The target is an ArsR/SmtB family transcription factor from Actinomycetes.

Target sequence: MSRKLPEPSVDELDLTAILGALVDPARRTIMTVMYRGSEPFDCSASTWCANLGLTPPTVSHHFRTLREAGLTRTVVDGRTRNVRVRKEDVESRFPGLLDALLTHEHDMDTIARLARP

Starting binder sequence: MTKFEQYLEMLEFVKPVHKSFAKLSREKVGEKKAAPLIKELERMMRKAIKKYFKEAIKEIIENQ

Every structure and every change in binding described here is computed, and none is measured.

## Mutant 1: Ala48→Leu

Ala48, in the binder's second helix, makes no steady contact with the target. What does Ala48→Leu do?

Prediction: The replacement is advantageous, and this mutant becomes the running best. Leu48 reaches target Leu19, probably filling hydrophobic space that alanine leaves open. Binder Phe13 and Met44 also gain contacts with target Val23 and Thr16, respectively.

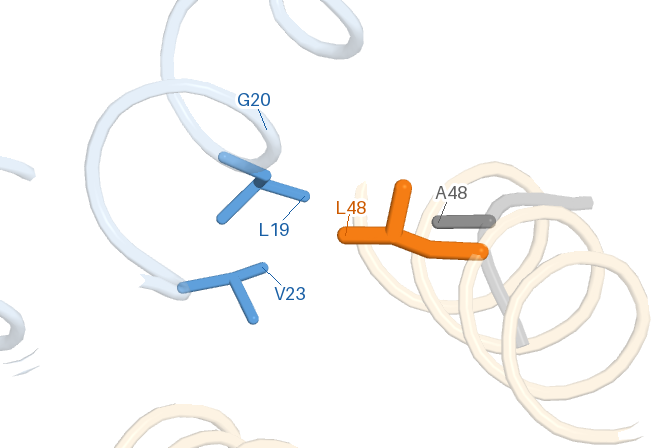
Ala48→Leu, with the old side chain in gray, the new one in orange and target Leu19, Gly20 and Val23 in blue. Here and below, any dashes link polar atoms that lie close in one sampled model; a bond that most other predictions lack is treated as absent in the text.

## Mutant 2: Phe21→Tyr + Lys28→Glu

In the binder's first helix, Phe21 lies against target Gly96, Leu97 and Ala100, while Lys28 touches target Pro95 and Gly96 and forms a salt bridge with Glu91. How does Phe21→Tyr + Lys28→Glu fare?

Prediction: The pair is severely damaging. Tyr21 keeps the ring's contacts, but Glu28 retains only target Pro95. Reversing the charge beside target Glu91 is a likely cause, though the added hydroxyl may also contribute.

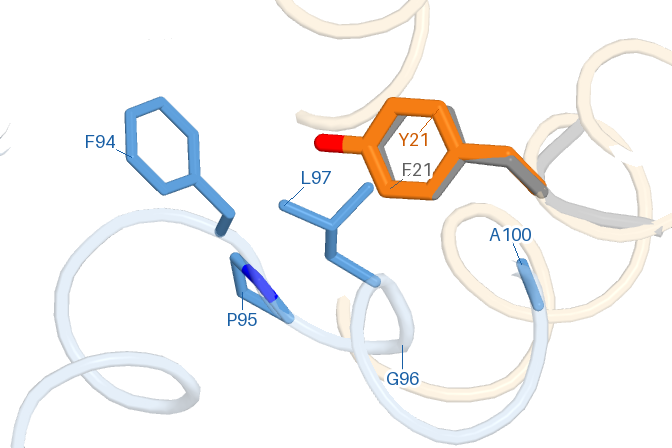
Phe21→Tyr beside target Gly96, Leu97 and Ala100.

## Mutant 3: Phe21→His

Suppose only the binder's ring over target Gly96, Leu97 and Ala100 changes. What follows from Phe21→His?

Prediction: This is damaging. His21 holds on to target Leu97 alone, which binder Leu41 now touches too. A smaller, more polar ring seems to cover this nonpolar patch less well.

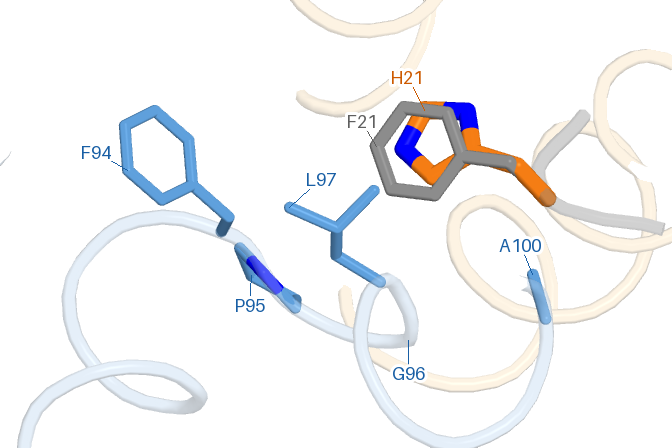
Phe21→His with target Phe94, Gly96, Leu97 and Ala100.

## Mutant 4: Phe13→Asp

Binder Phe13 sits in the first helix among target Leu22, Val23, Arg28 and Leu101. With both an arginine and nonpolar residues nearby, what comes of Phe13→Asp?

Prediction: The replacement is highly damaging, and the binder can no longer be placed reliably on the target. There are no new contacts to interpret, but burying a charge in place of a large ring probably costs more than pairing with the arginine could repay.

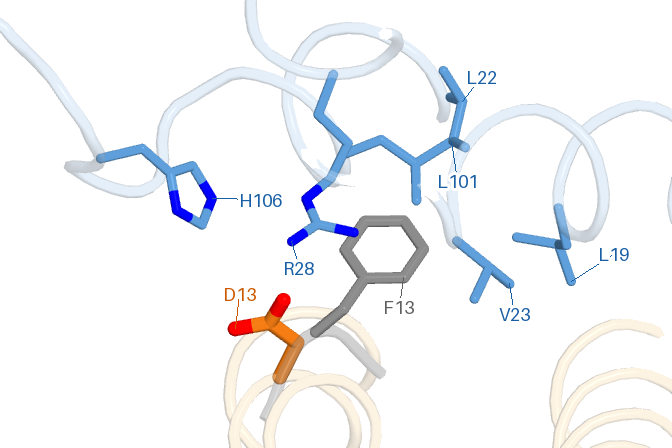
Phe13→Asp among target Leu22, Val23, Arg28 and Leu101.

## Mutant 5: Lys28→His

Binder Lys28 runs past target Pro95 and Gly96 and pairs with Glu91. What happens with Lys28→His?

Prediction: Modelled binding suffers heavy damage. His28 still touches the proline and glycine but loses the glutamate, and binder Val17 parts from target Ala100. Histidine is shorter and mostly neutral, which suggests that the site depends on lysine's reach and positive charge.

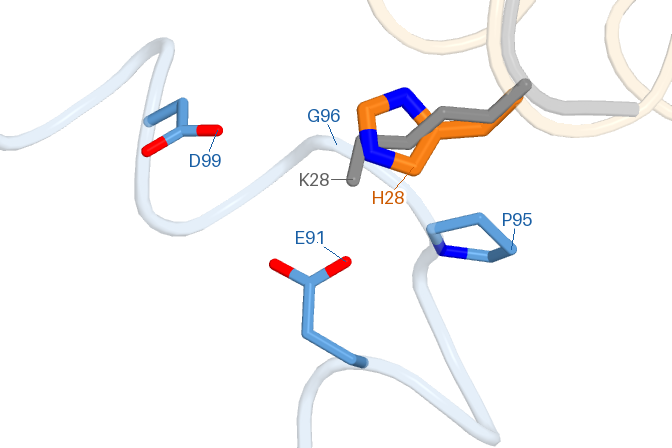
Lys28→His near target Glu91, Pro95, Gly96 and Asp99.

## Mutant 6: Leu24→Ile

Leu24, in the binder's first helix, rests on target Asp99 and Ala100. Does moving its branch point, with Leu24→Ile, matter?

Prediction: The change is tolerated, with about the same expected binding, and the running best keeps leucine. Ile24 preserves both contacts and adds target Gly96. Similar size and hydrophobicity presumably let either isomer serve.

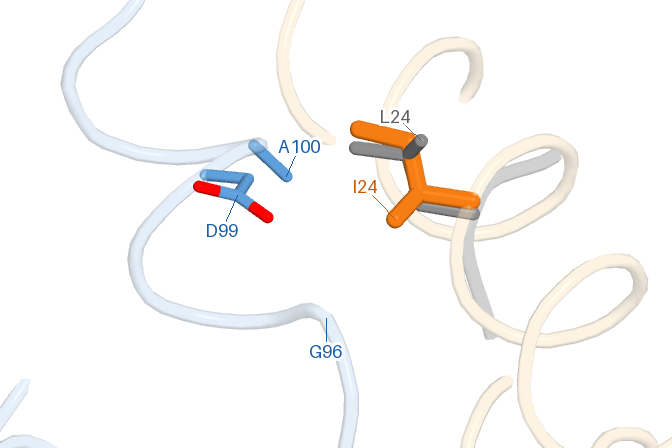
Leu24→Ile against target Gly96, Asp99 and Ala100.

## Mutant 7: Pro16→Lys

Binder Pro16 lies within the first helix and touches target His104. What is the effect of Pro16→Lys?

Prediction: It is advantageous, so Lys16 joins Leu48 in the running best. The lysine touches the same histidine, and binder Met45 gains contact with target Leu19. The local contacts explain little. The benefit may come from a steadier helix, since lysine supplies the backbone hydrogen bond donor that proline lacks.

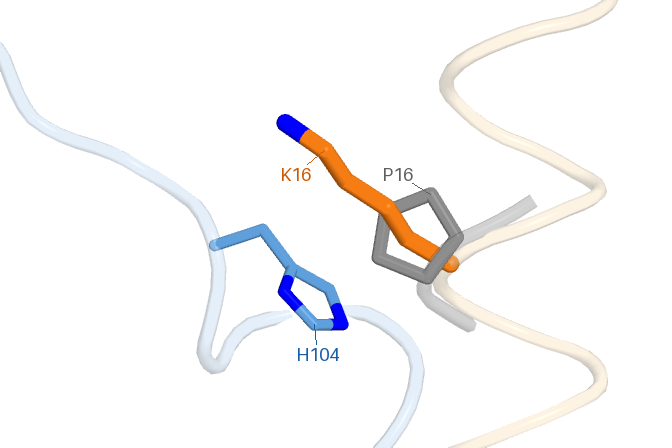
Pro16→Lys next to target His104.

## Mutant 8: Ser20→Leu + Leu24→Arg

Binder Ser20 touches target Ala100 and hydrogen bonds to His104. One turn along, binder Leu24 meets target Asp99 and Ala100. What should we expect of Ser20→Leu + Leu24→Arg?

Prediction: Together they are very damaging. Leu20 keeps the alanine contact without the hydrogen bond, and Arg24 touches target Gly96 and Asp99 without forming a salt bridge. Binder Glu9 also loses its salt bridge to target Arg28. The missing polar links may be responsible, but neither replacement can be singled out.

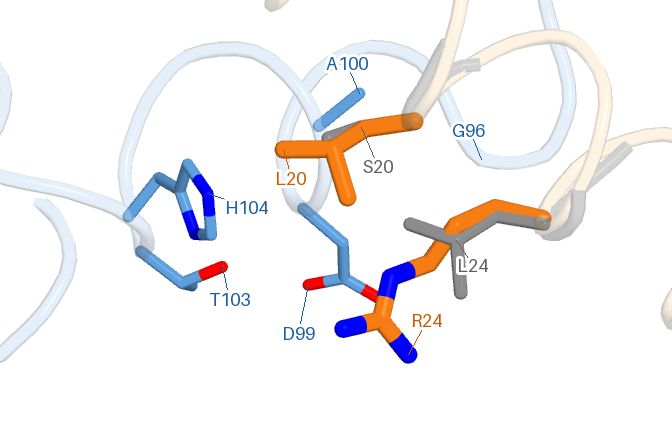
Ser20→Leu + Leu24→Arg with target Gly96, Asp99, Ala100 and His104.

## Mutant 9: Val17→Ile

Val17, in the binder's first helix, nestles against target Ala100 and Leu101. How does the extra carbon of Val17→Ile play out?

Prediction: The larger residue is damaging. Ile17 keeps only target Leu101, while binder Glu9 loses its salt bridge and binder Met45 leaves target Leu19. The space may be so snug that added bulk nudges the binder out of position.

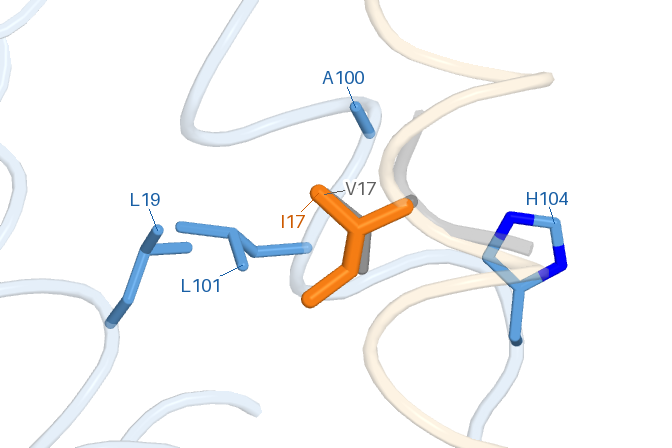
Val17→Ile beside target Leu19, Ala100, Leu101 and His104.

## Mutant 10: Val29→Ser + Met44→Ile

Val29 in the binder's first helix touches target Pro95, and Met44 in its second lies on target Leu15 and Thr16. Where does Val29→Ser + Met44→Ile lead?

Prediction: The combination is severely damaging and yields no dependable bound arrangement. Serine may give up useful nonpolar contact, or the branched isoleucine may fit poorly, but their effects cannot be separated.

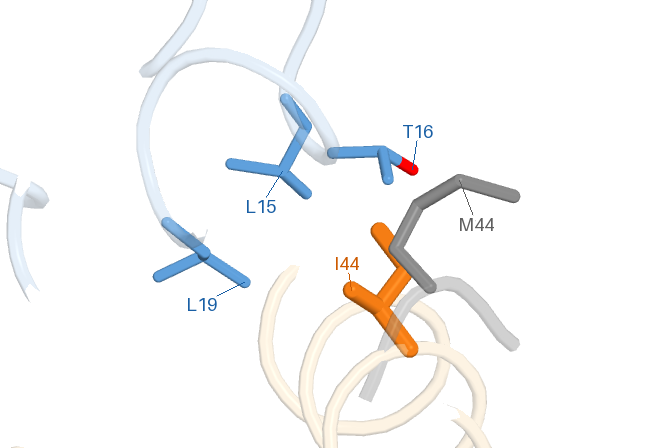
Met44→Ile near target Leu15, Thr16 and Leu19.

## Mutant 11: Ser25→Tyr

Binder Ser25, in the first helix, only grazes target Pro95. What does a much larger side chain, Ser25→Tyr, bring?

Prediction: It is highly damaging, and the binder's position becomes uncertain. A plausible reading is that serine occupies a narrow gap facing the target's loop, with no room for a ring. A residue with little contact need not have space to grow.

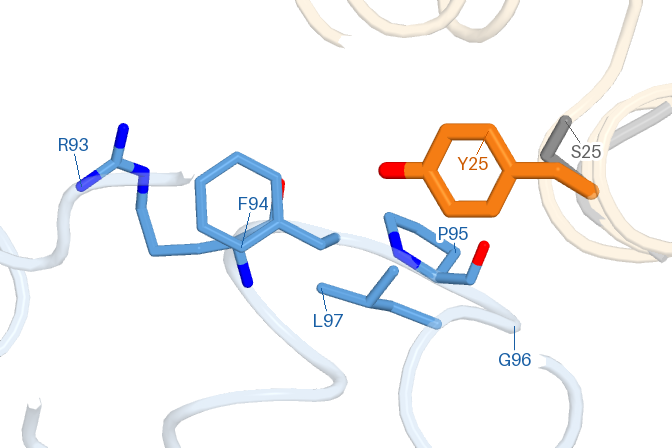
Ser25→Tyr laid onto the earlier design's pose, with target Arg93 through Leu97.

## Mutant 12: Leu41→Val

From the binder's second helix, Leu41 contacts target Leu15 and Leu19. How does Leu41→Val, shorter but still hydrophobic, compare?

Prediction: The damage to computed binding is large. Val41 reaches target Leu15 but not Leu19, and a new contact between binder Leu37 and target Pro95 does not compensate. Leucine's length appears necessary to span the patch, and valine also tends to be less comfortable in a helix.

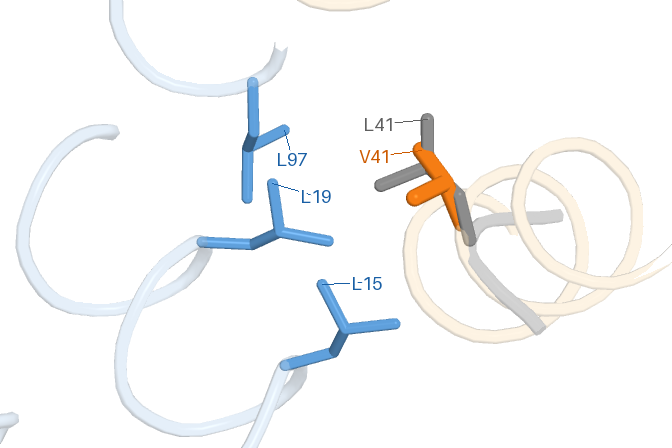
Leu41→Val facing target Leu15, Leu19 and Leu97.

## Mutant 13: Phe13→Met

Return to binder Phe13, whose ring meets target Leu22, Val23, Arg28 and Leu101. What if Phe13→Met puts a flexible nonpolar chain there?

Prediction: Methionine is damaging. It gains target Leu19 and gives up Leu101, keeping the rest, while binder Lys16 no longer rests on target His104. Hydrophobicity alone seems insufficient, perhaps because a broad, rigid ring fills this site better.

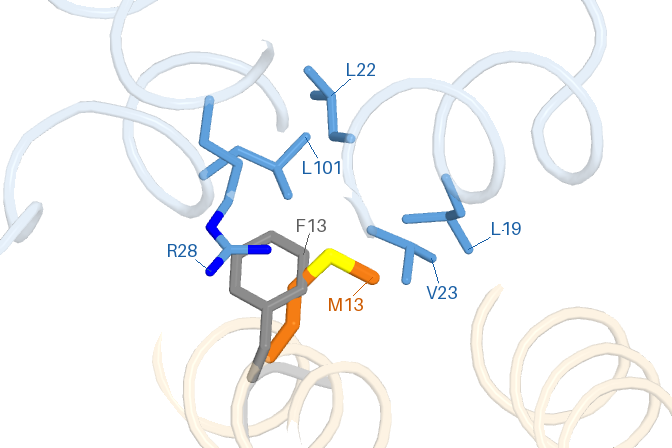
Phe13→Met among target Leu19, Leu22, Val23, Arg28 and Leu101.

## Mutant 14: Leu24→Met

Binder Leu24 still covers target Asp99 and Ala100. How is the unbranched chain of Leu24→Met received?

Prediction: The mutant is damaging, although Met24 touches the same residues. Binder Val17 loses target Ala100, and binder Leu37 gains target Pro95. These shifts give no clear explanation, but since isoleucine is tolerated, a compact branched shape may be preferred.

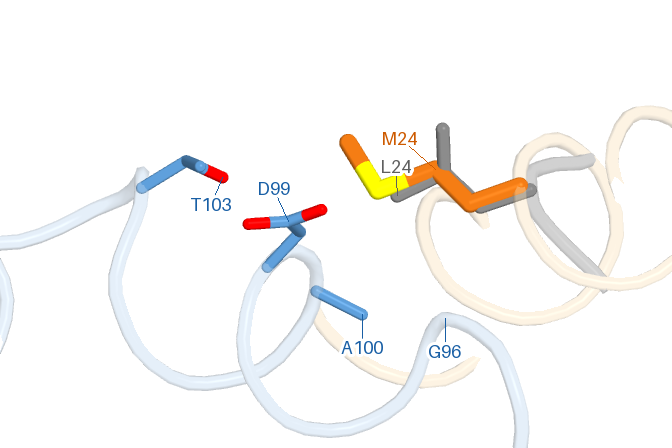
Leu24→Met with target Gly96, Asp99, Ala100 and Thr103.

## Mutant 15: Phe13→Glu + Ser20→His

Binder Phe13 occupies the mostly nonpolar site beside target Arg28, and binder Ser20 touches target Ala100 while hydrogen bonding to His104. What results from Phe13→Glu + Ser20→His?

Prediction: This pair is very damaging, and no trustworthy model of the complex emerges. The aspartate mutant makes the acid at position 13 a likely cause, though histidine could add crowding of its own.

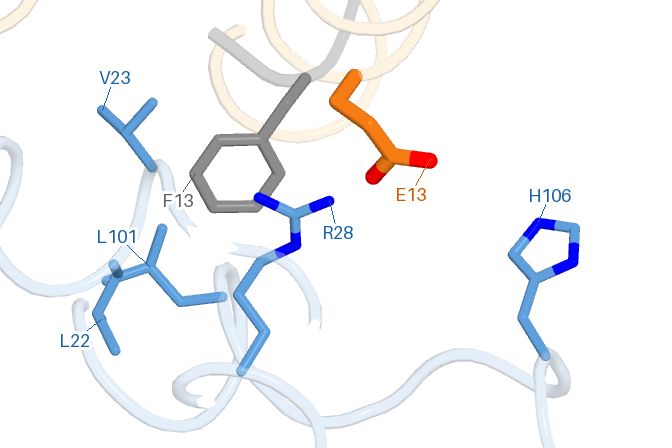
Phe13→Glu near target Leu22, Val23, Arg28 and Leu101.

## Mutant 16: Phe13→Trp + Met44→Ser

Binder Phe13 contacts target Leu22, Val23, Arg28 and Leu101, and binder Met44 contacts target Leu15 and Thr16. What happens when one grows and the other shrinks, in Phe13→Trp + Met44→Ser?

Prediction: The combination is advantageous and becomes the running best. Trp13 trades target Val23 for Leu19 and hydrogen bonds to the backbone of Leu101. Ser44 keeps methionine's neighbours and hydrogen bonds to both the side chain and backbone of target Thr16. Binder Glu40 gains a salt bridge with target Arg93, while binder Met45 loses target Leu19. The new polar links probably help, but neither replacement is tested alone.

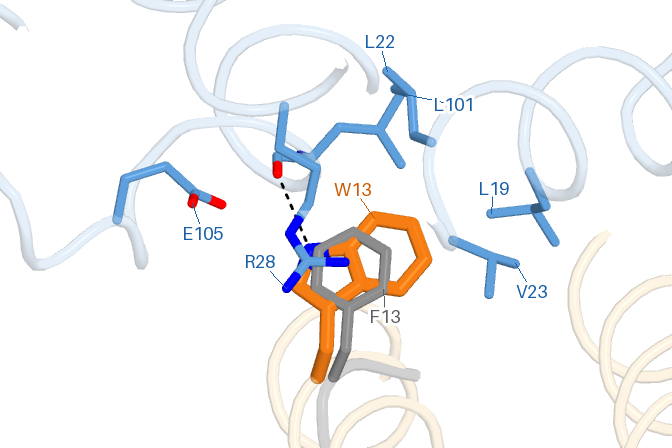
Phe13→Trp among target Leu19, Leu22, Val23, Arg28 and Leu101.

## What the target wants from a binder

The overall best carries Phe13→Trp + Pro16→Lys + Met44→Ser + Ala48→Leu. It is predicted to bind far better than the start, with a confidently modelled interface.

Final binder sequence: MTKFEQYLEMLEWVKKVHKSFAKLSREKVGEKKAAPLIKELERSMRKLIKKYFKEAIKEIIENQ

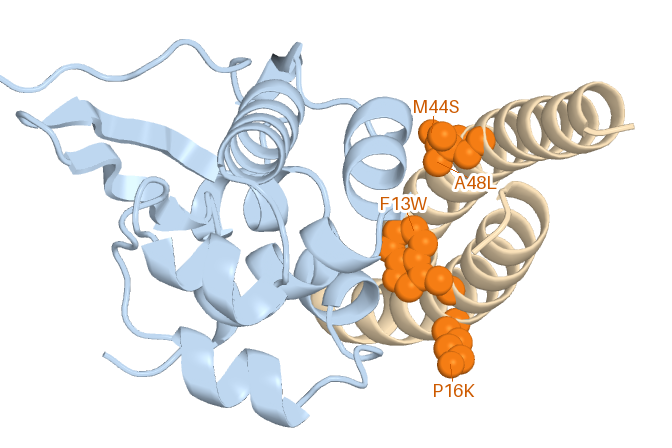
The final complex, with the target in pale blue, the binder in pale orange and side chains that differ from the start as orange spheres.

The predictions favor a close-fitting hydrophobic face. Binder position 13 suits a large aromatic ring near target Leu22, Arg28 and Leu101, and leucines at binder positions 41 and 48 reach target Leu19. Against the target stretch from Gly96 to Leu101, the preferred binder residues are valine at 17, phenylalanine at 21 and leucine or isoleucine at 24.

Around that face, they favor binder Lys28 paired with target Glu91, and lysine over proline at helical position 16. Binder serines at 20 and 44 offer hydrogen bonds to target His104 and Thr16, though their support comes only from paired replacements.

The choices to avoid, by the same predictions, are an acid or methionine at binder position 13, histidine at 21, extra bulk at 17 or 25, methionine at 24, loss of the positive charge at 28 and a shorter chain at 41.